How does a small protein hold on to a surface that offers only a little hydrophobic area and a great deal of polar chemistry? At this site, a leucine and a valine lie among histidines, arginines and threonines, and any polar group that a binder covers must give up water and ought to find a new partner. The target is an OmpR family two-component response regulator from Gemmatimonas, and the binder is a 71-residue minibinder. Every structure and every effect described here is computed, not measured.

Target sequence: MTAVRLHLLIVEDDEHVRHALRETLQEYAADVSEAATAQEGLTIASRQTLDAIILDLGLPDSTGLALCQSLRAFTQVPILVLSAMHDENSKVALLNAGADDYVTKPFSSAELVARIHAHVRRVSDRRDGISPVLLRLGDVELDLQQRVATRAGQPLRLTPTEWTLLRVLVAQRGRTMTHRQLFLAVWNREYGDASLHLRVHLTHLRRKIEANPAEPRFIVTDPGVGYRFEPPAADEPA

Starting binder: MKRKRSSSDEEEDDEEFDFFIELFIDIFEEARKNGEGPDIEKLKKIAKKLVEKFGPDAYDYLMDIVEILLQ

Predicted starting complex, target first:
Amino acid sequence: MTAVRLHLLIVEDDEHVRHALRETLQEYAADVSEAATAQEGLTIASRQTLDAIILDLGLPDSTGLALCQSLRAFTQVPILVLSAMHDENSKVALLNAGADDYVTKPFSSAELVARIHAHVRRVSDRRDGISPVLLRLGDVELDLQQRVATRAGQPLRLTPTEWTLLRVLVAQRGRTMTHRQLFLAVWNREYGDASLHLRVHLTHLRRKIEANPAEPRFIVTDPGVGYRFEPPAADEPA
Amino acid sequence: MKRKRSSSDEEEDDEEFDFFIELFIDIFEEARKNGEGPDIEKLKKIAKKLVEKFGPDAYDYLMDIVEILLQ
């Protein structure tokens, strides 16, 4: 997938799981640092330049939430959480605390690697001021700067709120934004029912830009958590 | 240009439209907090103002919002 060599940190207390993760990531050309505890992970992350951090929730000296919060005090690199099944409230709390993704166990090696690279690319592009301006989503063409849209060559009108939602989601492409995160980013307020506002506007946006709004390809719901923009593949045809 | 008026005028209309949509949704939010149905008289007042400003297509849009929110 990518030729870029990444430096990753794995924080996992189980030696066998940590070994398997290291071998998986090294097979895909990554340099891997390892930590068995949250404190060791924080020490490594504070001393080394990392491209991403992969952490397990079951650490002996900290919760995954606390570790995410501590890491965000000094780094903005992608944090991916490996999780067994857990409730939606826990996922929301982790994302609000600064996690960029969670990967449900069991997972394939290819899935994990693809997610890591996608988030690294997103964060690198944002740091460098690179953001999509022109998007082609099937037969829909969007100019996010000029706020002009067509569907099959015909003018397509989006409301100001729909444009803003789209820009925010595209800027965070591949990363789930919680209802709270998205509401704050678009409405710039913490009060109000984010779920109601988002449901109305995203339902209308999907009807305008998705080929099948009932089975959306680009604006995807993470049930009970939030929404994300799934970009078309780099070489995906219209 | 797709608009019949200056771009500044259409931007103000679009912003006013979204403002009324947000007020409309807020009534459902308040109803959920109170455990009661939404205040129908407030909904009617907003719908009347929106239809007067933006035409009868605005009514269809508001009814679609009601359908979405009552699910």

The binder meets the target with two helices. Helix 1 runs from the target's Arg157, Pro160 and Thr161, past Trp187 and Arg189, to Asp193. Helix 3 lies against the target helix that carries Leu196, Val200, His204 and Arg207. Each variant is built on the current lead and compared with it, beginning with the starting binder.

Consider E22D. The binder's Glu22, in helix 1, hydrogen bonds to the target's Trp187, His197 and His201 and rests against the tryptophan. If this mutation is made, binding is likely to be far better. Asp22 keeps those hydrogen bonds and also lies against His197. Further along, the binder's Glu29 loses its contact with Gly192 and its backbone hydrogen bond with Asp193, ending up near that residue's negative charge, while the binder's Asp18 leaves Pro160. A shorter acid may seat more snugly among the rings, although the contacts hardly explain so large a gain. This variant becomes the current lead.

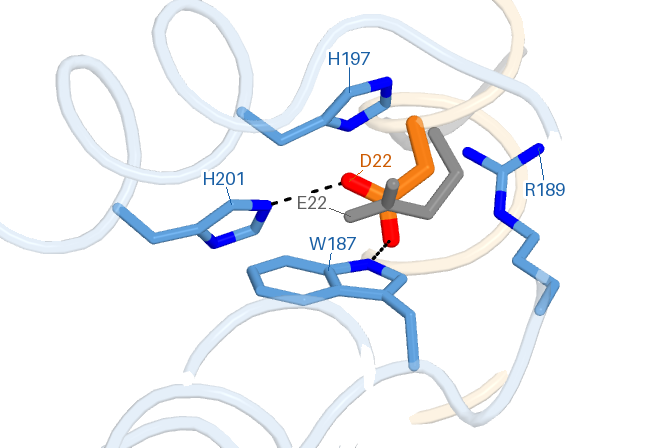
E22D beside the target's Trp187, Arg189, His197 and His201, with the old side chain in gray, the new one in orange and target residues in blue. Throughout, dashed lines are the polar contacts of just the one model drawn; some don't hold up in repeat predictions, and the text doesn't count them.

Next come E29A and E36K. The binder's Glu29 touches the target's Leu196 and Asp193, placing acid beside acid, while Glu36 sits in a loop with no lasting target contact. In the event of both mutations, affinity will probably increase. Ala29 touches only Asp193, and Lys36 stays clear of the target. Relief of charge repulsion is a plausible reason, though the two mutations cannot be separated. Both are carried forward.

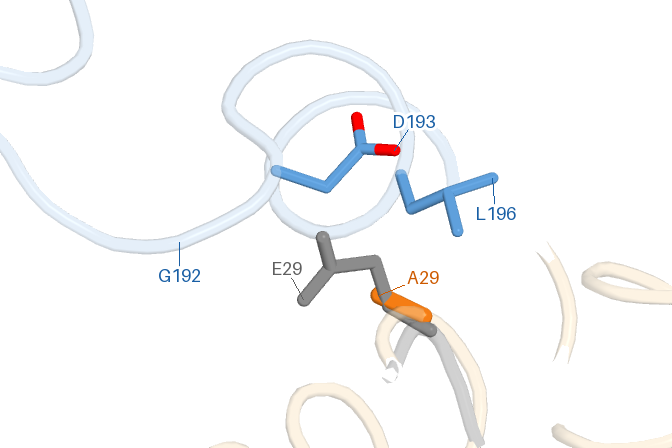
E29A with the target's Gly192, Asp193 and Leu196.

Now pair E15D with D26N, both in helix 1. Glu15 rests on the target's Pro160, and Asp26 forms a salt bridge with Arg189 and a hydrogen bond with His197. If the binder is given this pair, it will likely bind much worse. Asp15 scarcely reaches the proline, and neutral Asn26 keeps the hydrogen bond but loses the salt bridge. The binder's Asp22 now pairs with Arg189 and leaves Trp187 and His201. One reading is that an acid at 26 satisfies the arginine and frees Asp22 for the rings, though the shortening at 15 may also matter. The current lead stands.

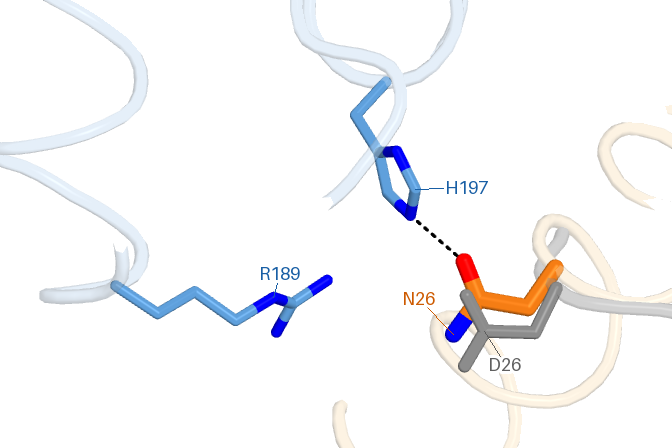
D26N near the target's Arg189 and His197, with the earlier binder overlaid on the new pose.

The mutation R32K alters a helix 1 arginine that leans on the target's Leu196 and sits near the like charge of Arg199. If the binder takes on this change, its engagement will likely be preserved. Lys32 loses the leucine contact and remains close to Arg199, which suggests that the lost contact is worth little. The lead keeps Arg32.

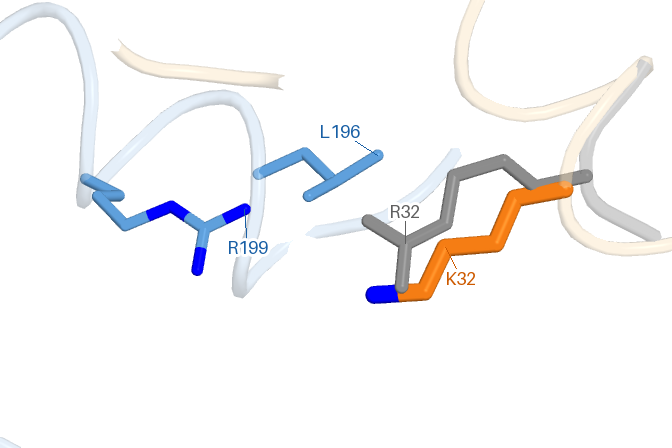
R32K with the target's Leu196 and Arg199.

Take A29Q together with Q71M. Ala29 touches the target's Asp193, and Gln71, the binder's terminal residue, only grazes Arg199. If these mutations are made, binding is likely to be poorer. Gln29 reaches Leu196 as well as Asp193, while Met71 remains marginal. Added contact need not be favorable, and a longer side chain at 29 may crowd the target's loop, although Q71M could contribute. Neither mutation is kept.

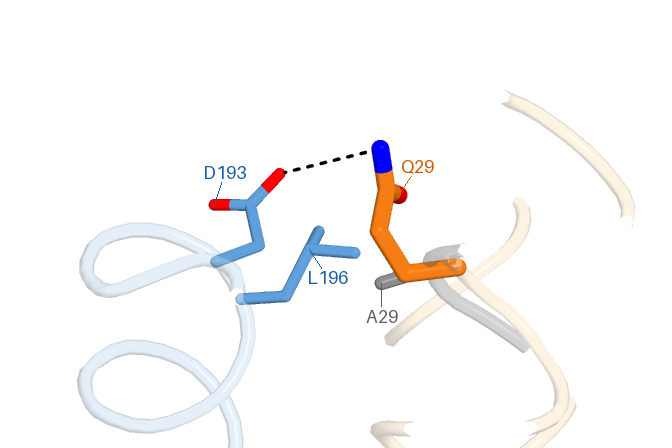
A29Q with the target's Asp193 and Leu196.

Another variant combines E15Y and A29M, replacing the glutamate on the target's Pro160 and the alanine against Asp193. In this event, affinity will probably fall sharply. Tyr15 still lies on the proline, and Met29 touches Asp193 and Leu196. No lost contact accounts for the result. Because methionine, like glutamine, is much longer than alanine, crowding at 29 is again a reasonable suspicion. The current lead is unchanged.

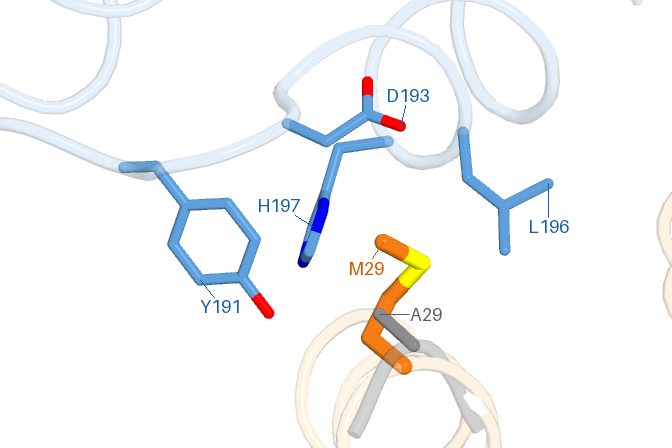
A29M among the target's Tyr191, Asp193, Leu196 and His197.

R32Q and L69A affect both contact helices. Arg32 lies against the target's Leu196 near Arg199, and Leu69, in helix 3, covers Leu196 and Val200. Given these mutations, the binder will likely bind about as well as before. Gln32 just brushes Leu196, and Ala69 keeps that leucine but loses Val200. The binder's Tyr61, Ile65 and Ile68 give up contacts with His204, while Tyr61 finds hydrogen bonds to Glu162 and Lys208 and the binder's Phe17 meets Thr159. These gains may offset the losses, so the result need not mean that Leu69 does nothing. The variant is not adopted.

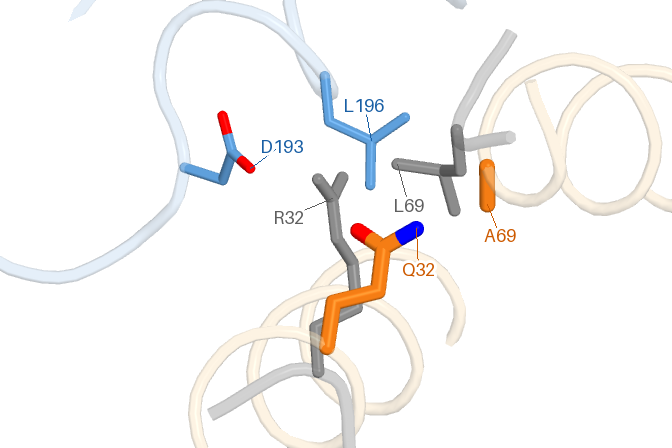
L69A and R32Q near the target's Asp193 and Leu196, with the earlier binder overlaid on the new pose.

Turn to R5F and I65N. Arg5, early in helix 1, has no persistent target contact, whereas Ile65, in helix 3, sits against the target's Val200 and His204. If the binder takes on both, its engagement will likely be enhanced. Phe5 also stays away from the target. Asn65 retains the valine contact and hydrogen bonds to His204, while the binder's Asp64 loses its own bond to that histidine. An amide can suit a border between nonpolar and polar surface, but this is an exchange of hydrogen bonds, and an indirect effect of Phe5 cannot be excluded. Both mutations join the current lead.

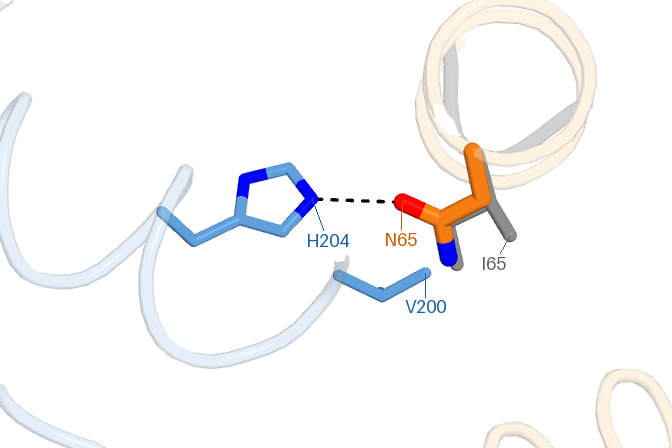
I65N with the target's Val200 and His204.

E10D and D18A both fall in helix 1. Glu10 makes only glancing contact with the target's Arg157, while Asp18 hydrogen bonds to Thr159 and Thr161, including the backbone of Thr161. If this pair is introduced, binding is likely to be far poorer. No reliable bound arrangement emerges, so new contacts cannot be described. D18A is the likelier cause, since a carboxylate is well suited to hydroxyl and backbone donors at the start of a target helix, and a methyl group accepts no hydrogen bonds. The lead retains both original residues.

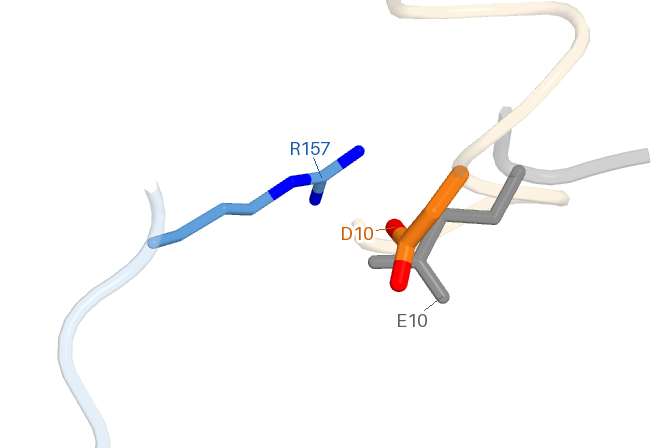
E10D near the target's Arg157, with the variant placed on the earlier design's pose.

D14E and D18N are chemically milder changes. Asp14 forms a salt bridge with the target's Arg157 and touches Pro160, and Asp18 engages the two threonines. With these mutations, affinity will probably decrease. Glu14 keeps both of its partners, but Asn18 holds only a hydrogen bond to Thr161, losing Thr159 and the backbone bond. The binder's Glu15 also slips off Pro160. The thinner network suggests that position 18 needs a full carboxylate, though the longer Glu14 may share the blame. Neither is carried forward.

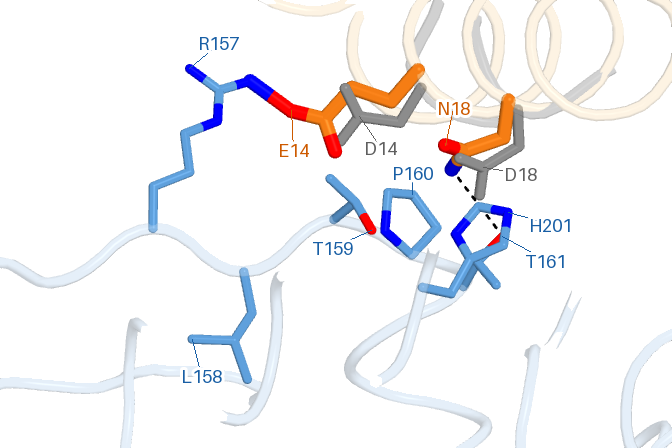
D18N and D14E along the target's Arg157 to Thr161 and His201, with the earlier binder overlaid on the new pose.

Now examine D26W with I68R. Asp26 pairs with the target's Arg189 and His197. Ile68, in helix 3, nestles against Arg199, Val200 and Thr203, and its backbone hydrogen bonds to Arg199. If the binder is given these mutations, it will likely bind far worse. The modelled complex is too uncertain to read. Either change could be responsible, because tryptophan replaces a salt-bridging acid with a bulky ring, and arginine brings positive charge to a site flanked by target arginines. The current lead stays.

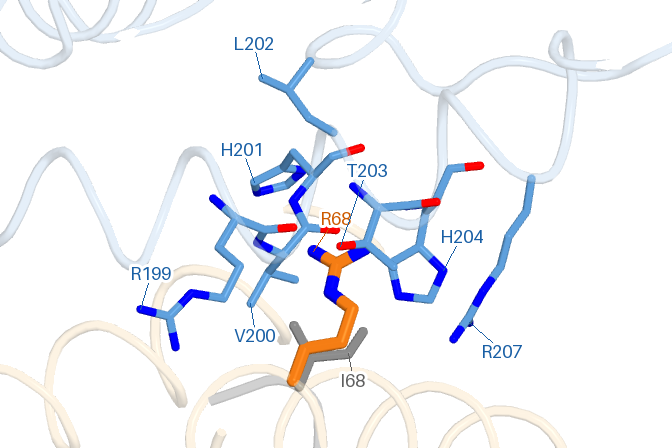
I68R beside the target's Arg199, Val200, Thr203, His204 and Arg207, with the variant placed on the earlier design's pose.

E15Y returns, this time with Q71E. Glu15 lies on the target's Pro160, and Gln71 is at the fringe of Arg199. If the binder takes on this pair, its engagement will likely be little changed. Tyr15 keeps the proline contact and adds a hydrogen bond to the target's Arg147, while Glu71 remains peripheral. Tyrosine thus seems tolerable at 15, which points toward A29M in the earlier pairing, although the lead has changed since then. The variant is set aside.

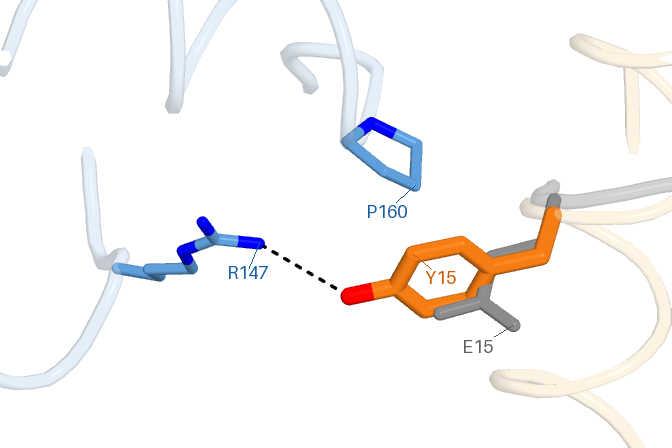
E15Y with the target's Arg147 and Pro160.

E15K and A29K put lysines in place of the residues touching the target's Pro160 and Asp193. If both mutations are made, binding is likely to be much poorer, and the binder cannot be placed on the target with any certainty. One might expect Lys29 to pair with Asp193, but it is another long side chain where length appears unwelcome. Lys15 may also be repelled by the target's Arg147 and Arg157. The lead takes neither.

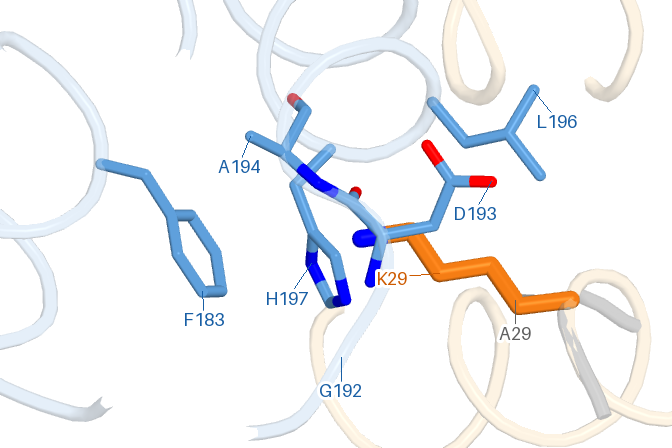
A29K among the target's Gly192, Asp193, Leu196 and His197, with the variant placed on the earlier design's pose.

Q71K changes only the terminal glutamine that skims the target's Arg199. In this event, affinity will probably stay put. Lys71 is just as loosely associated with the arginine, so its charge presumably matters little. This also fits the view that position 29 drove the predicted loss when A29Q accompanied Q71M. Gln71 is retained.

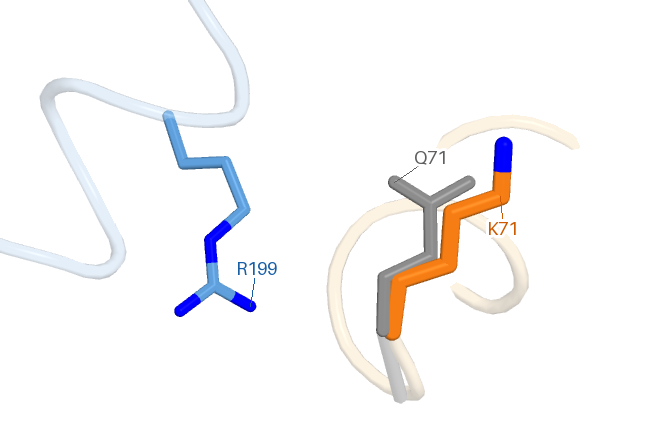
Q71K with the target's Arg199.

D22E and N65I restore two starting residues. Asp22 hydrogen bonds to the target's Trp187, His197 and His201, and Asn65 touches Val200 and hydrogen bonds to His204. If the binder is given both, it will likely bind about the same. Glu22 loses its hydrogen bonds to the rings but still lies against Trp187 and His197, and it gains a salt bridge with Arg189. Ile65 keeps Val200, and the binder's Asp64 recovers its bond to His204. These substitute contacts may compensate, though they do not fully explain why the earlier gains are not undone. The advantages of Asp22 and Asn65 appear to depend on context. The current lead stands.

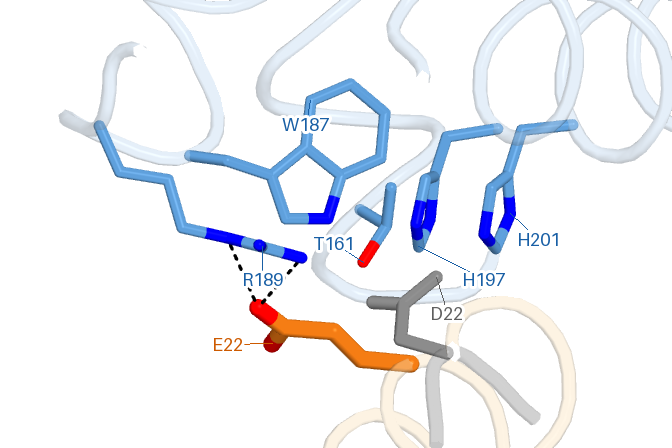
D22E among the target's Thr161, Trp187, Arg189, His197 and His201.

The best design overall therefore carries R5F, E22D, E29A, E36K and I65N. It has a confidently modelled interface and is predicted to bind far better than the starting binder.

Final binder: MKRKFSSSDEEEDDEEFDFFIDLFIDIFAEARKNGKGPDIEKLKKIAKKLVEKFGPDAYDYLMDNVEILLQ

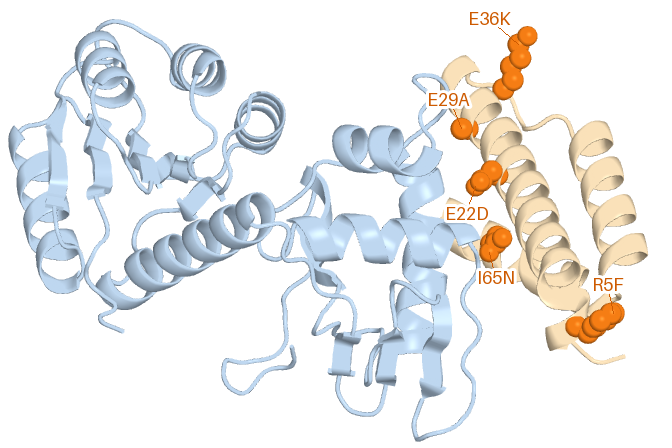
The whole final complex, with the target in pale blue, the binder in pale orange and the side chains that differ from the start as orange spheres.

For this target, the predictions favor a row of acids along the binder's helix 1: Asp14 for Arg157, Asp18 for Thr159 and Thr161, Asp22 for Trp187, His197 and His201, and Asp26 for Arg189 and His197. Glutamate can serve at 22 in some settings, whereas every variant that removes the charge at 18 or 26 fares worse, always alongside a second mutation. At 29, beside the target's Asp193, they favor a side chain as small as alanine.

The modelled nonpolar contact comes from the binder's Ile25, Ile68 and Leu69 around the target's Leu196 and Val200, though alanine at 69 is tolerated together with Gln32. The binder's Asp64 pairs with Arg207, and either Asn65 or Asp64 can supply a hydrogen bond to His204. Positions 32 and 71 appear permissive, and 15 accepts glutamate or tyrosine against Pro160. The predictions argue for keeping the acids at 18 and 26, avoiding long side chains at 29, and being wary of positive charge at 15 or 68, near the target's arginines.